# Changing a Nanobody Against Quinol Monooxygenase YgiN

The target is the quinol monooxygenase YgiN from Actinomycetota.

Target sequence: MHVMIRSKVGAEHVERSLELLREVYAELDRVRPERLRYASYQLDDKVTFVAFAEMDGPEVLRPLEAFQRYRAALDEFCEDPPELTMLDEVGSYGFR

Starting nanobody, numbered sequentially along the chain: EVQLVESGGGLVQAGGSLRLSCVASGIDVSRTALAWYRQPPGNERDWVATITRRGTHYADSVKGRFTVSRDNAKNTLYLQMNSLEPEDTATYYCWDHFKDIWGQGTLVTVSS

Computed backbone of the complex, before any changes:
């Protein structure tokens, strides 16, 4: 399945959000889960983050401790809850 | 603390209908992303349906037969299952995407 997650953090939380995301990608580089594709982007407003994930189910994320810390922090950092959108893949090229 | 409790499972003949319920506490069903998964006997959990603030999405195998909905006043997620087939036999679980919390499941058996 493919999902998009949109999160808008308070301006005072931007640096901490980036730090937590760097920890997530350090964890992904070390663990190298085979059934997960994940990409994160910071928008030009600096406070909005968009992530794309491809996975078969949520079990691949459960053992990822840095990811769980990042996800938990978003409860505090986001004034409005993150939004999840289910996606149908139309195609991809050169992505990653 | 977040909890999800499924109910409404049982034995039904092929072609029949059932409605499953998932009662949530510690989260607001109107503001999260909730999903139904099912685990057929001897198999892994398969995605069935998801409801978000933006809409609903279904696995191809259940489209047109299953409908996910919610009742915000009761903080409850529903799965209406119509035109049931023996292949729909499974334990059904509700799951909260953001909290990564599962219910204990409810068994649905569809006899031919």

All structures and effects on binding here are computed estimates, not measurements.

## CDR3 and its neighbouring loops

Problem 1. In the binder's CDR3, Asp100 forms a salt bridge with target Arg62. In which direction does changing Asp100 to Phe push predicted binding?

Solution. Upward, and this becomes the working design. The ring packs against target Pro58, Leu61, Arg62, Phe67 and Arg71, while its backbone hydrogen-bonds to Arg62. Binder Trp102 also gains a hydrogen bond to target Glu59. Covering this partly hydrophobic helical surface is probably worth more than the lost charge pair.

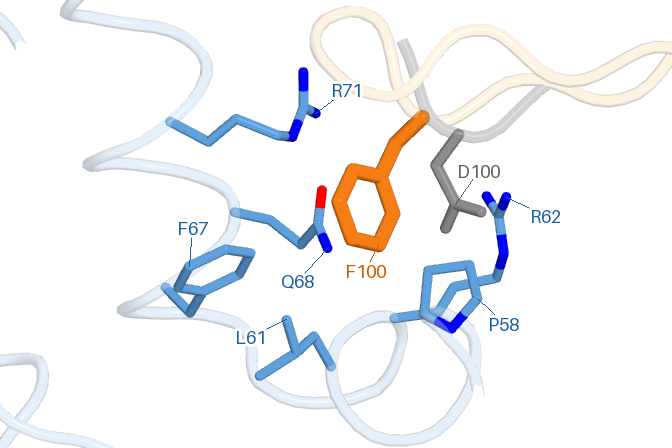
Asp100 to Phe near target Pro58, Leu61, Arg62, Phe67 and Arg71, with the old side chain gray, the new one orange and target residues blue. Here and below, any dashes link polar atoms that lie close in one sampled model; the text goes by what most predictions agree on, which may be fewer bonds.

Problem 2. Binder Arg54, in CDR2, makes a salt bridge with target Glu83. Does changing Arg54 to Lys favour binding or disfavour it?

Solution. The prediction disfavours it, so Arg54 stays. Lysine keeps the salt bridge, though binder Phe100 stops packing on target Arg62. Arginine's broad guanidinium group may hold the carboxylate better, but the contacts do not settle this.

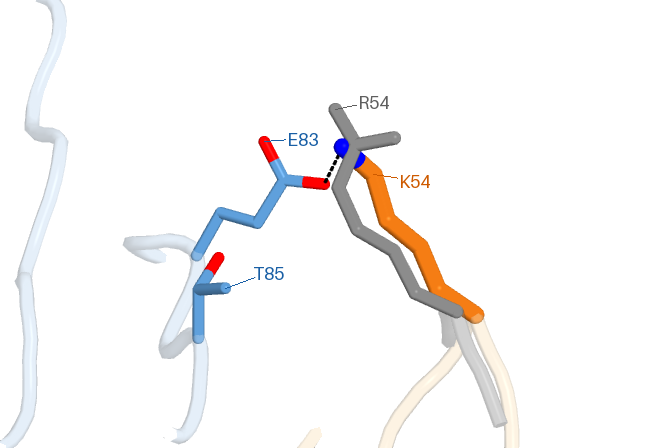
Arg54 to Lys beside target Glu83 and Thr85.

Problem 3. Binder Arg31, in CDR1, pairs with target Asp80 and rests against Pro81. Does changing Arg31 to Tyr damage the interface?

Solution. No, predicted binding holds, and the working design stands. Tyrosine makes no lasting contact, while binder Arg54 picks up target Thr85. The bridge to this target loop seems to contribute little, as is common for exposed charge pairs.

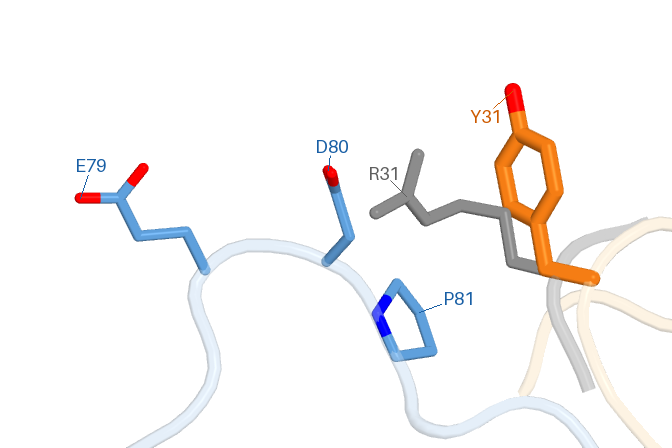
Arg31 to Tyr beside target Glu79, Asp80 and Pro81.

Problem 4. Binder Phe100 lies against target Pro58, Leu61, Arg62, Phe67 and Arg71. Does changing Phe100 to Val tighten or loosen the modelled complex?

Solution. It loosens the complex, and Phe100 is retained. Valine touches target Leu61, Phe67 and Gln68 but gives up Pro58, Arg62 and Arg71. Binder Phe98 also loses its backbone hydrogen bond to Arg71. Hydrophobicity alone appears insufficient, since a short, branched side chain cannot span this patch.

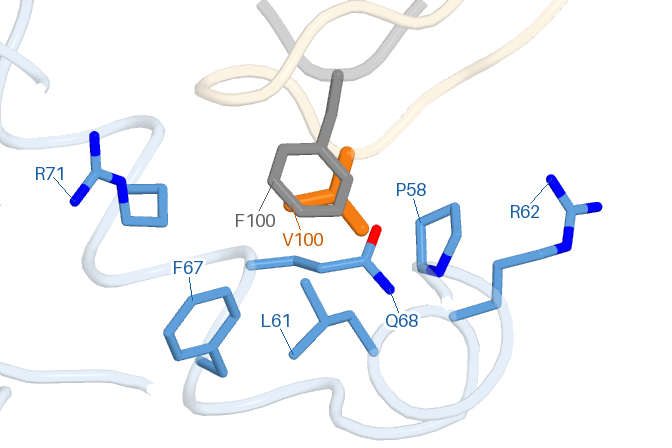
Phe100 to Val among target Pro58, Leu61, Arg62, Phe67, Gln68 and Arg71.

Problem 5. Binder Ala33, in CDR1, sits against Leu84 on a target strand. If the binder carried Ala33 to Tyr, would binding get stronger?

Solution. No, it is predicted to weaken greatly, and the change is dropped. The binder no longer has a reliable placement on the target. There is probably no room for a ring where the methyl group fits.

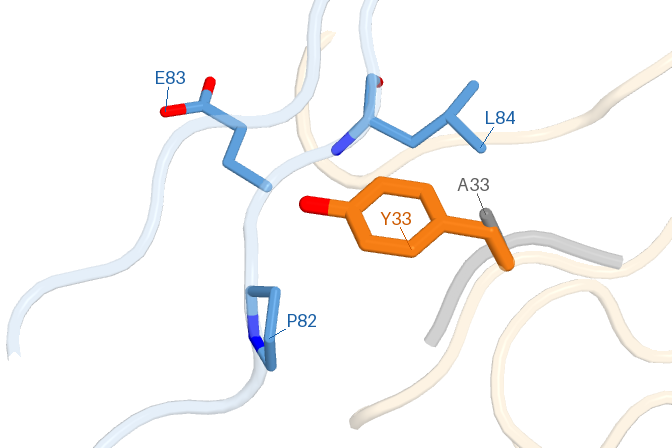
Ala33 to Tyr near target Pro82, Glu83 and Leu84.

Problem 6. Binder Lys99, in CDR3, forms a salt bridge with Asp75 on a target helix. Can the Lys99 to Glu variant out-bind the working design?

Solution. No, it falls far short in the prediction, so Lys99 remains. No convincing bound arrangement emerges. Reversing the charge would turn attraction to Asp75 into repulsion, a likely cause.

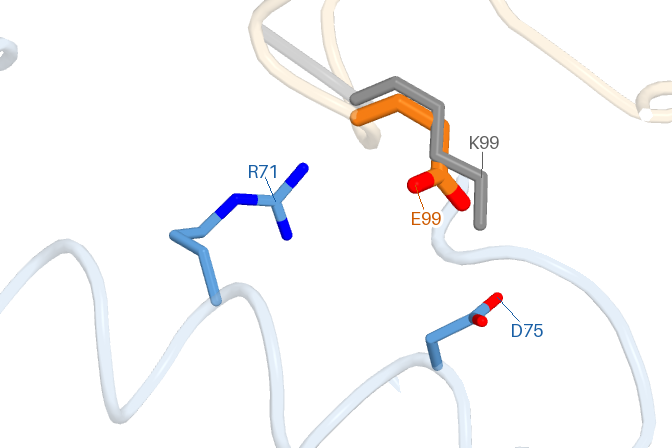
Lys99 to Glu near target Arg71 and Asp75.

Problem 7. Binder His97, also in CDR3, leans on target Leu84. In which direction does changing His97 to Ser push predicted binding?

Solution. Sharply downward, and the change is discarded. The modelled docking becomes too uncertain to read contacts from. Small, polar serine may leave a gap over the leucine or deprive the loop of support.

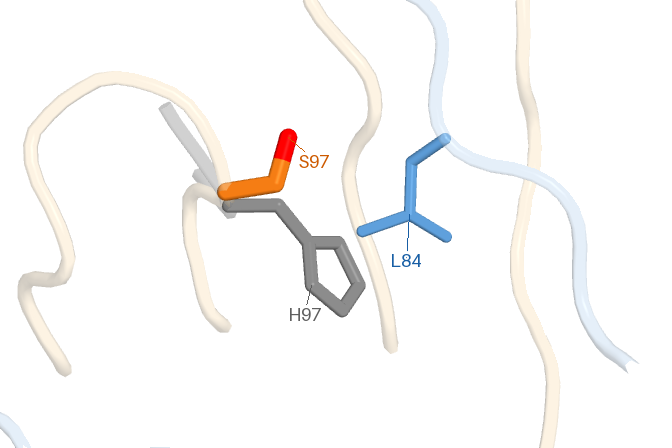
His97 to Ser beside target Leu84.

## Around the target's strand and helices

Problem 8. Binder Arg53, in CDR2, hydrogen-bonds to the backbone of target Pro81. Does changing Arg53 to Ile favour binding or disfavour it?

Solution. Neither, the prediction suggests, and Arg53 stays. Isoleucine packs against target Glu83 instead. Either the hydrogen bond matters little or the new packing offsets its loss.

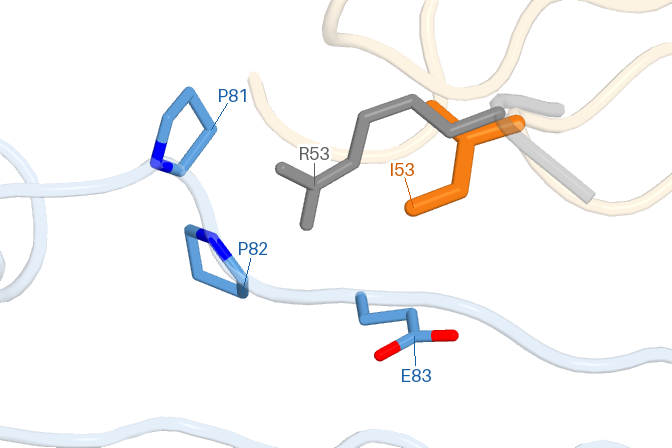
Arg53 to Ile near target Pro81, Pro82 and Glu83.

Problem 9. Binder Phe98 contacts target Pro82, Glu83 and Leu84, and its backbone hydrogen-bonds to Arg71. Binder Ile101 has no consistent partner. Does changing both Phe98 to Trp and Ile101 to Thr damage the interface?

Solution. No, binding is expected to hold, and neither change is adopted. Trp98 keeps the backbone bond, packs on target Leu74, Asp75, Pro81 and Pro82, and hydrogen-bonds to Asp75. It leaves Glu83 and Leu84, however, and binder Phe100 loses its backbone bond to Arg62. Thr101 stays out of contact. Gains and losses may cancel, though the two changes cannot be judged separately.

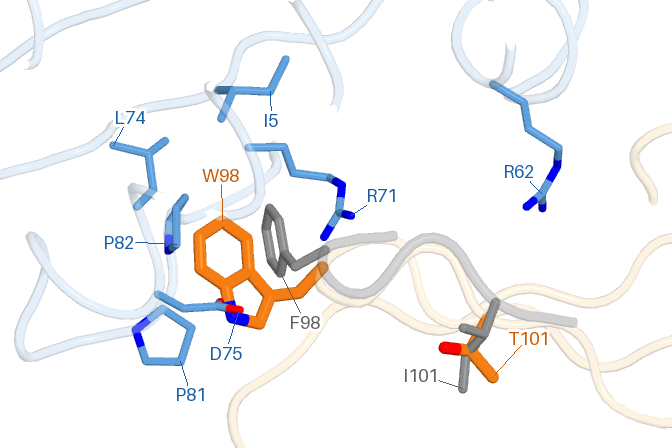
Phe98 to Trp and Ile101 to Thr, with target Arg62, Arg71, Leu74, Asp75, Pro81 and Pro82.

Problem 10. Binder Phe100 covers the target's helical patch around Leu61 and Phe67. Does changing Phe100 to Tyr tighten or loosen the modelled complex?

Solution. Neither; it is about as tight as before, and Phe100 stays. Tyrosine reproduces the packing and the backbone bond to target Arg62. The shared ring seems to do the work, with the hydroxyl merely tolerated.

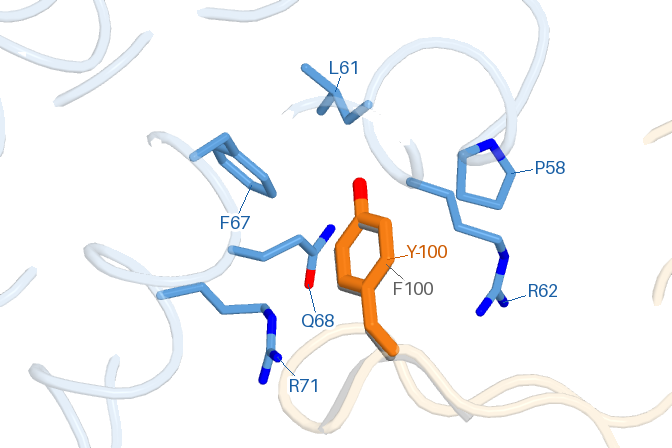
Phe100 to Tyr among target Pro58, Leu61, Arg62, Phe67, Gln68 and Arg71.

Problem 11. Binder His57, in CDR2, touches target Met86, and binder His97 touches Leu84. If the binder carried both His57 to Tyr and His97 to Trp, would binding get stronger?

Solution. Yes, it is predicted to, and both enter the working design. Tyr57 covers target Thr85 as well as Met86. Trp97 reaches Met1, Val3, Pro58 and Met86 while keeping Leu84, and binder Arg53 gains a salt bridge to target Glu83. Larger rings plausibly bury more of these hydrophobic strands. That fits the poor showing of serine at 97, but the credit belongs to the pair.

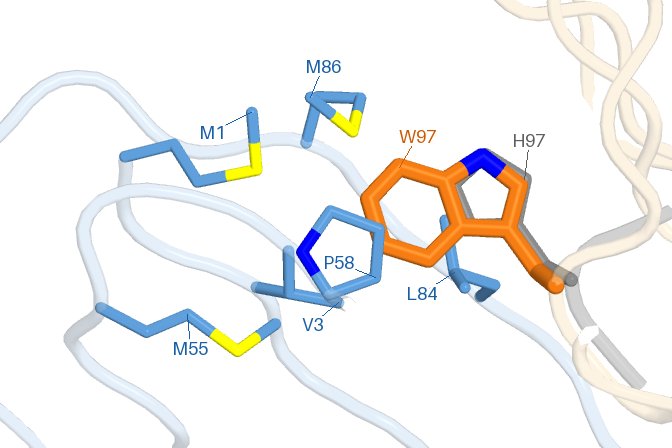
His97 to Trp among target Met1, Val3, Met55, Pro58, Leu84 and Met86.

## The target's Pro81 loop and the surrounding rim

Problem 12. Binder Arg53 now packs on target Pro81, hydrogen-bonds to its backbone and pairs with Glu83. Can the Arg53 to Leu variant out-bind the working design?

Solution. No, the prediction is a tie, so Arg53 remains. Leucine keeps only the packing on Pro81. Together with the isoleucine round, this suggests that the polar contacts here are dispensable.

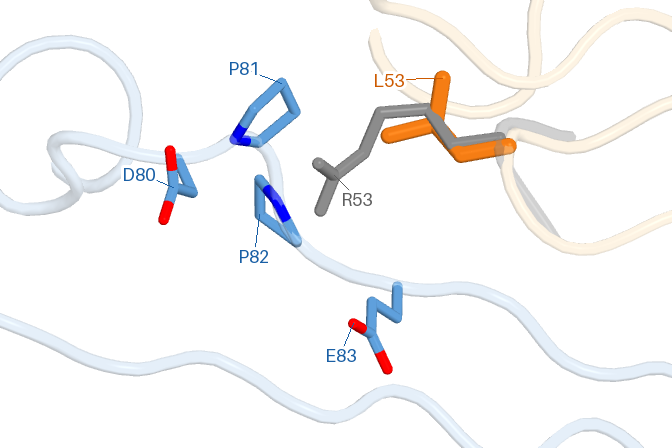
Arg53 to Leu near target Asp80, Pro81, Pro82 and Glu83.

Problem 13. Binder Arg31 now hydrogen-bonds to the backbone of target Glu79 and touches Pro81. Binder Phe98 packs on target Arg71, Pro82 and Leu84. In which direction do Arg31 to Lys and Phe98 to Asp together push predicted binding?

Solution. Nowhere; it stays put, as does the working design. Lys31 only grazes Pro81. Asp98 leaves Pro82 and Leu84 but forms a salt bridge with Arg71, while binder Thr52 and Arg53 lose some contacts. The new charge pair may compensate, and a ring at 98 appears optional.

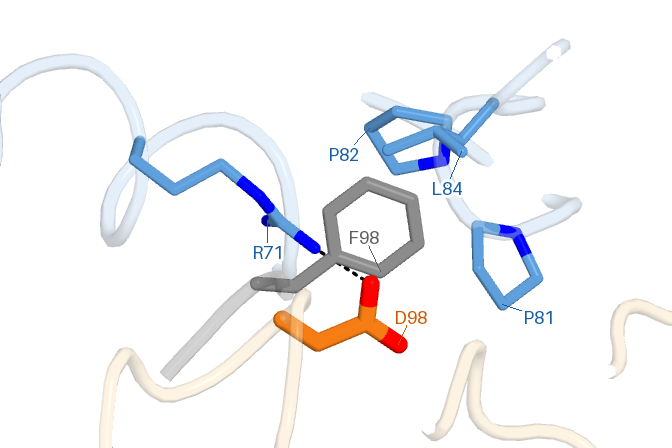
Phe98 to Asp near target Arg71, Pro81, Pro82 and Leu84.

Problem 14. Binder Gly55, in CDR2, makes no lasting contact with the target. Does changing Gly55 to Ser favour binding or disfavour it?

Solution. The prediction favours it, and Ser55 joins the working design. Serine makes no steady contact either, so the contacts do not explain the gain. Replacing a flexible glycine might steady the loop, but that is conjecture.

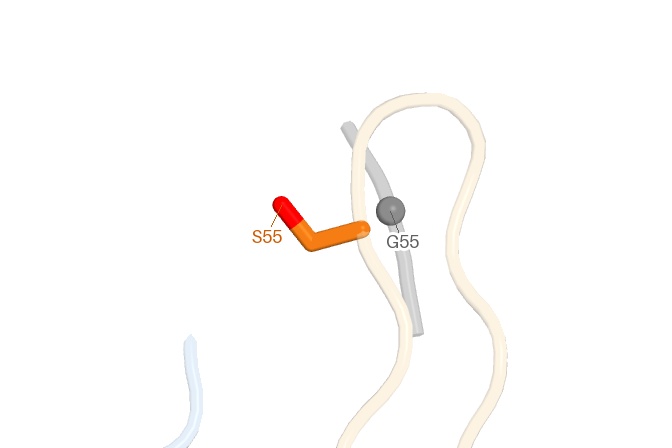
Gly55 to Ser, with no target residue close enough to be drawn.

Problem 15. Binder Arg31 still meets target Pro81 and the backbone of Glu79. Does changing Arg31 to Leu damage the interface?

Solution. No, modelled binding holds, and Arg31 is left in place. Leucine keeps the Pro81 contact without the hydrogen bond, and packing shifts elsewhere in CDR2 and CDR3. As with tyrosine and lysine, little seems to depend on this side chain.

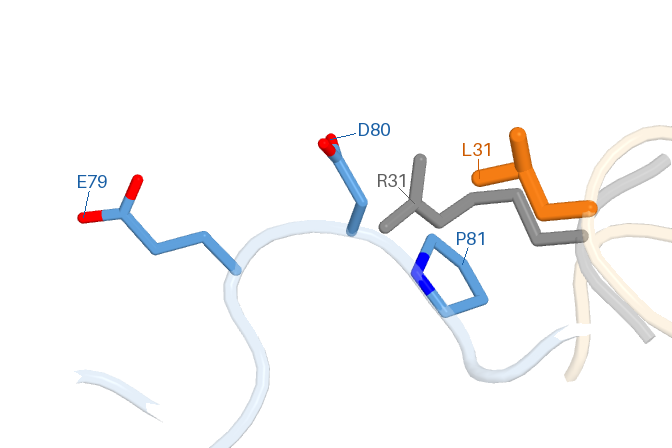
Arg31 to Leu beside target Glu79, Asp80 and Pro81.

## CDR3 against the helices

Problem 16. Binder Phe98 rests against target Arg71, Pro82 and Leu84. Does changing Phe98 to Leu tighten or loosen the modelled complex?

Solution. It tightens the complex, and Leu98 is carried forward. Leucine packs only on Pro82, but the backbone hydrogen bond to Arg71, absent since round 11, returns. Binder Phe100 regains target Arg71, and binder Trp97 trades target Val3 and Met86 for Met55. A compact hydrophobic side chain may let CDR3 settle better beside its large rings.

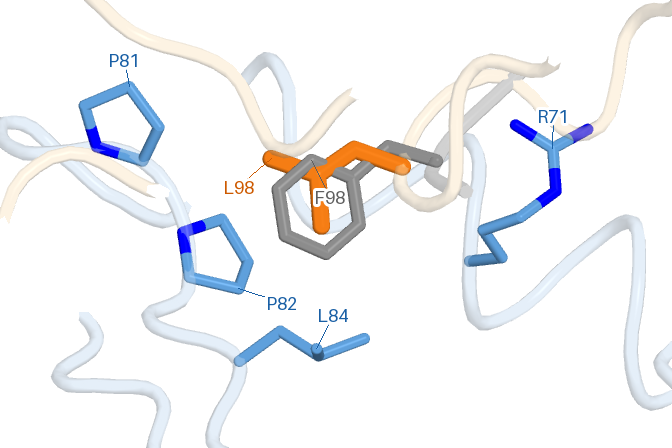
Phe98 to Leu near target Arg71, Pro81, Pro82 and Leu84.

Problem 17. Binder Trp95, at the base of CDR3, packs on target Pro58 and Arg62. If the binder carried Trp95 to Phe, would binding get stronger?

Solution. No, it is predicted to stay about the same, so Trp95 is kept. Phenylalanine retains only Pro58, which binder Trp102 now touches too, and binder Phe100 loses target Phe67. Either ring seems adequate against the proline.

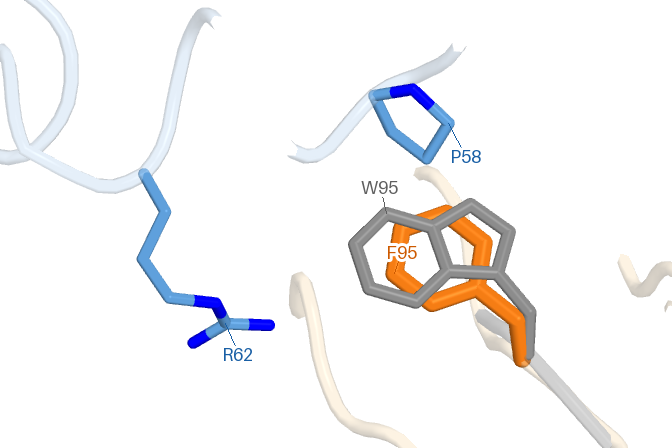
Trp95 to Phe beside target Pro58 and Arg62.

## What this target wants

The best design overall comes from round 16 and carries Gly55 to Ser, His57 to Tyr, His97 to Trp, Phe98 to Leu and Asp100 to Phe. Its interface is modelled with confidence, and it is predicted to bind far better than the starting nanobody.

Final sequence: EVQLVESGGGLVQAGGSLRLSCVASGIDVSRTALAWYRQPPGNERDWVATITRRSTYYADSVKGRFTVSRDNAKNTLYLQMNSLEPEDTATYYCWDWLKFIWGQGTLVTVSS

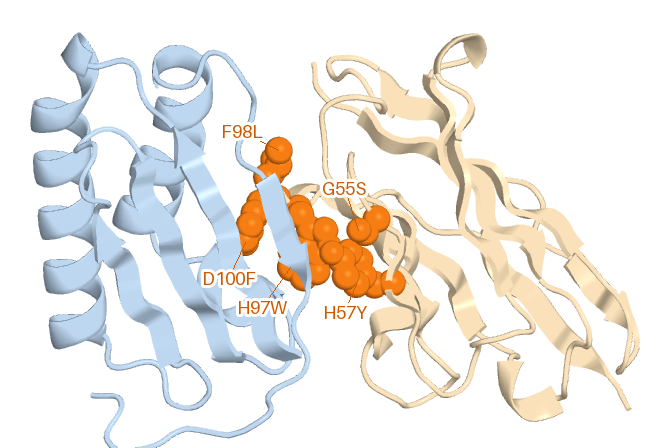
The whole final complex, with the target pale blue, the binder pale orange and side chains that differ from the start as orange spheres.

The predictions favour aromatic cover on two target surfaces. The helical patch of Pro58, Leu61, Arg62, Phe67 and Arg71 suits Phe or Tyr at binder position 100, with another ring at 95. The strand surface of Met1, Met55, Leu84, Thr85 and Met86 suits binder Trp97 and Tyr57, tested only together. Binder Tyr37, Trp47, Thr50, Thr52 and Trp102 add contacts but were never varied.

They also favour a positive charge at binder 99 facing target Asp75, and arginine at 54 facing Glu83. Leucine does best at binder 98, and serine is preferred to glycine at 55 for unclear reasons. Binder positions 31 and 53 tolerate every replacement tried.

The predictions argue most strongly against bulk at binder 33, a negative charge at 99 and a small polar residue at 97. They also discourage valine at 100 and lysine at 54.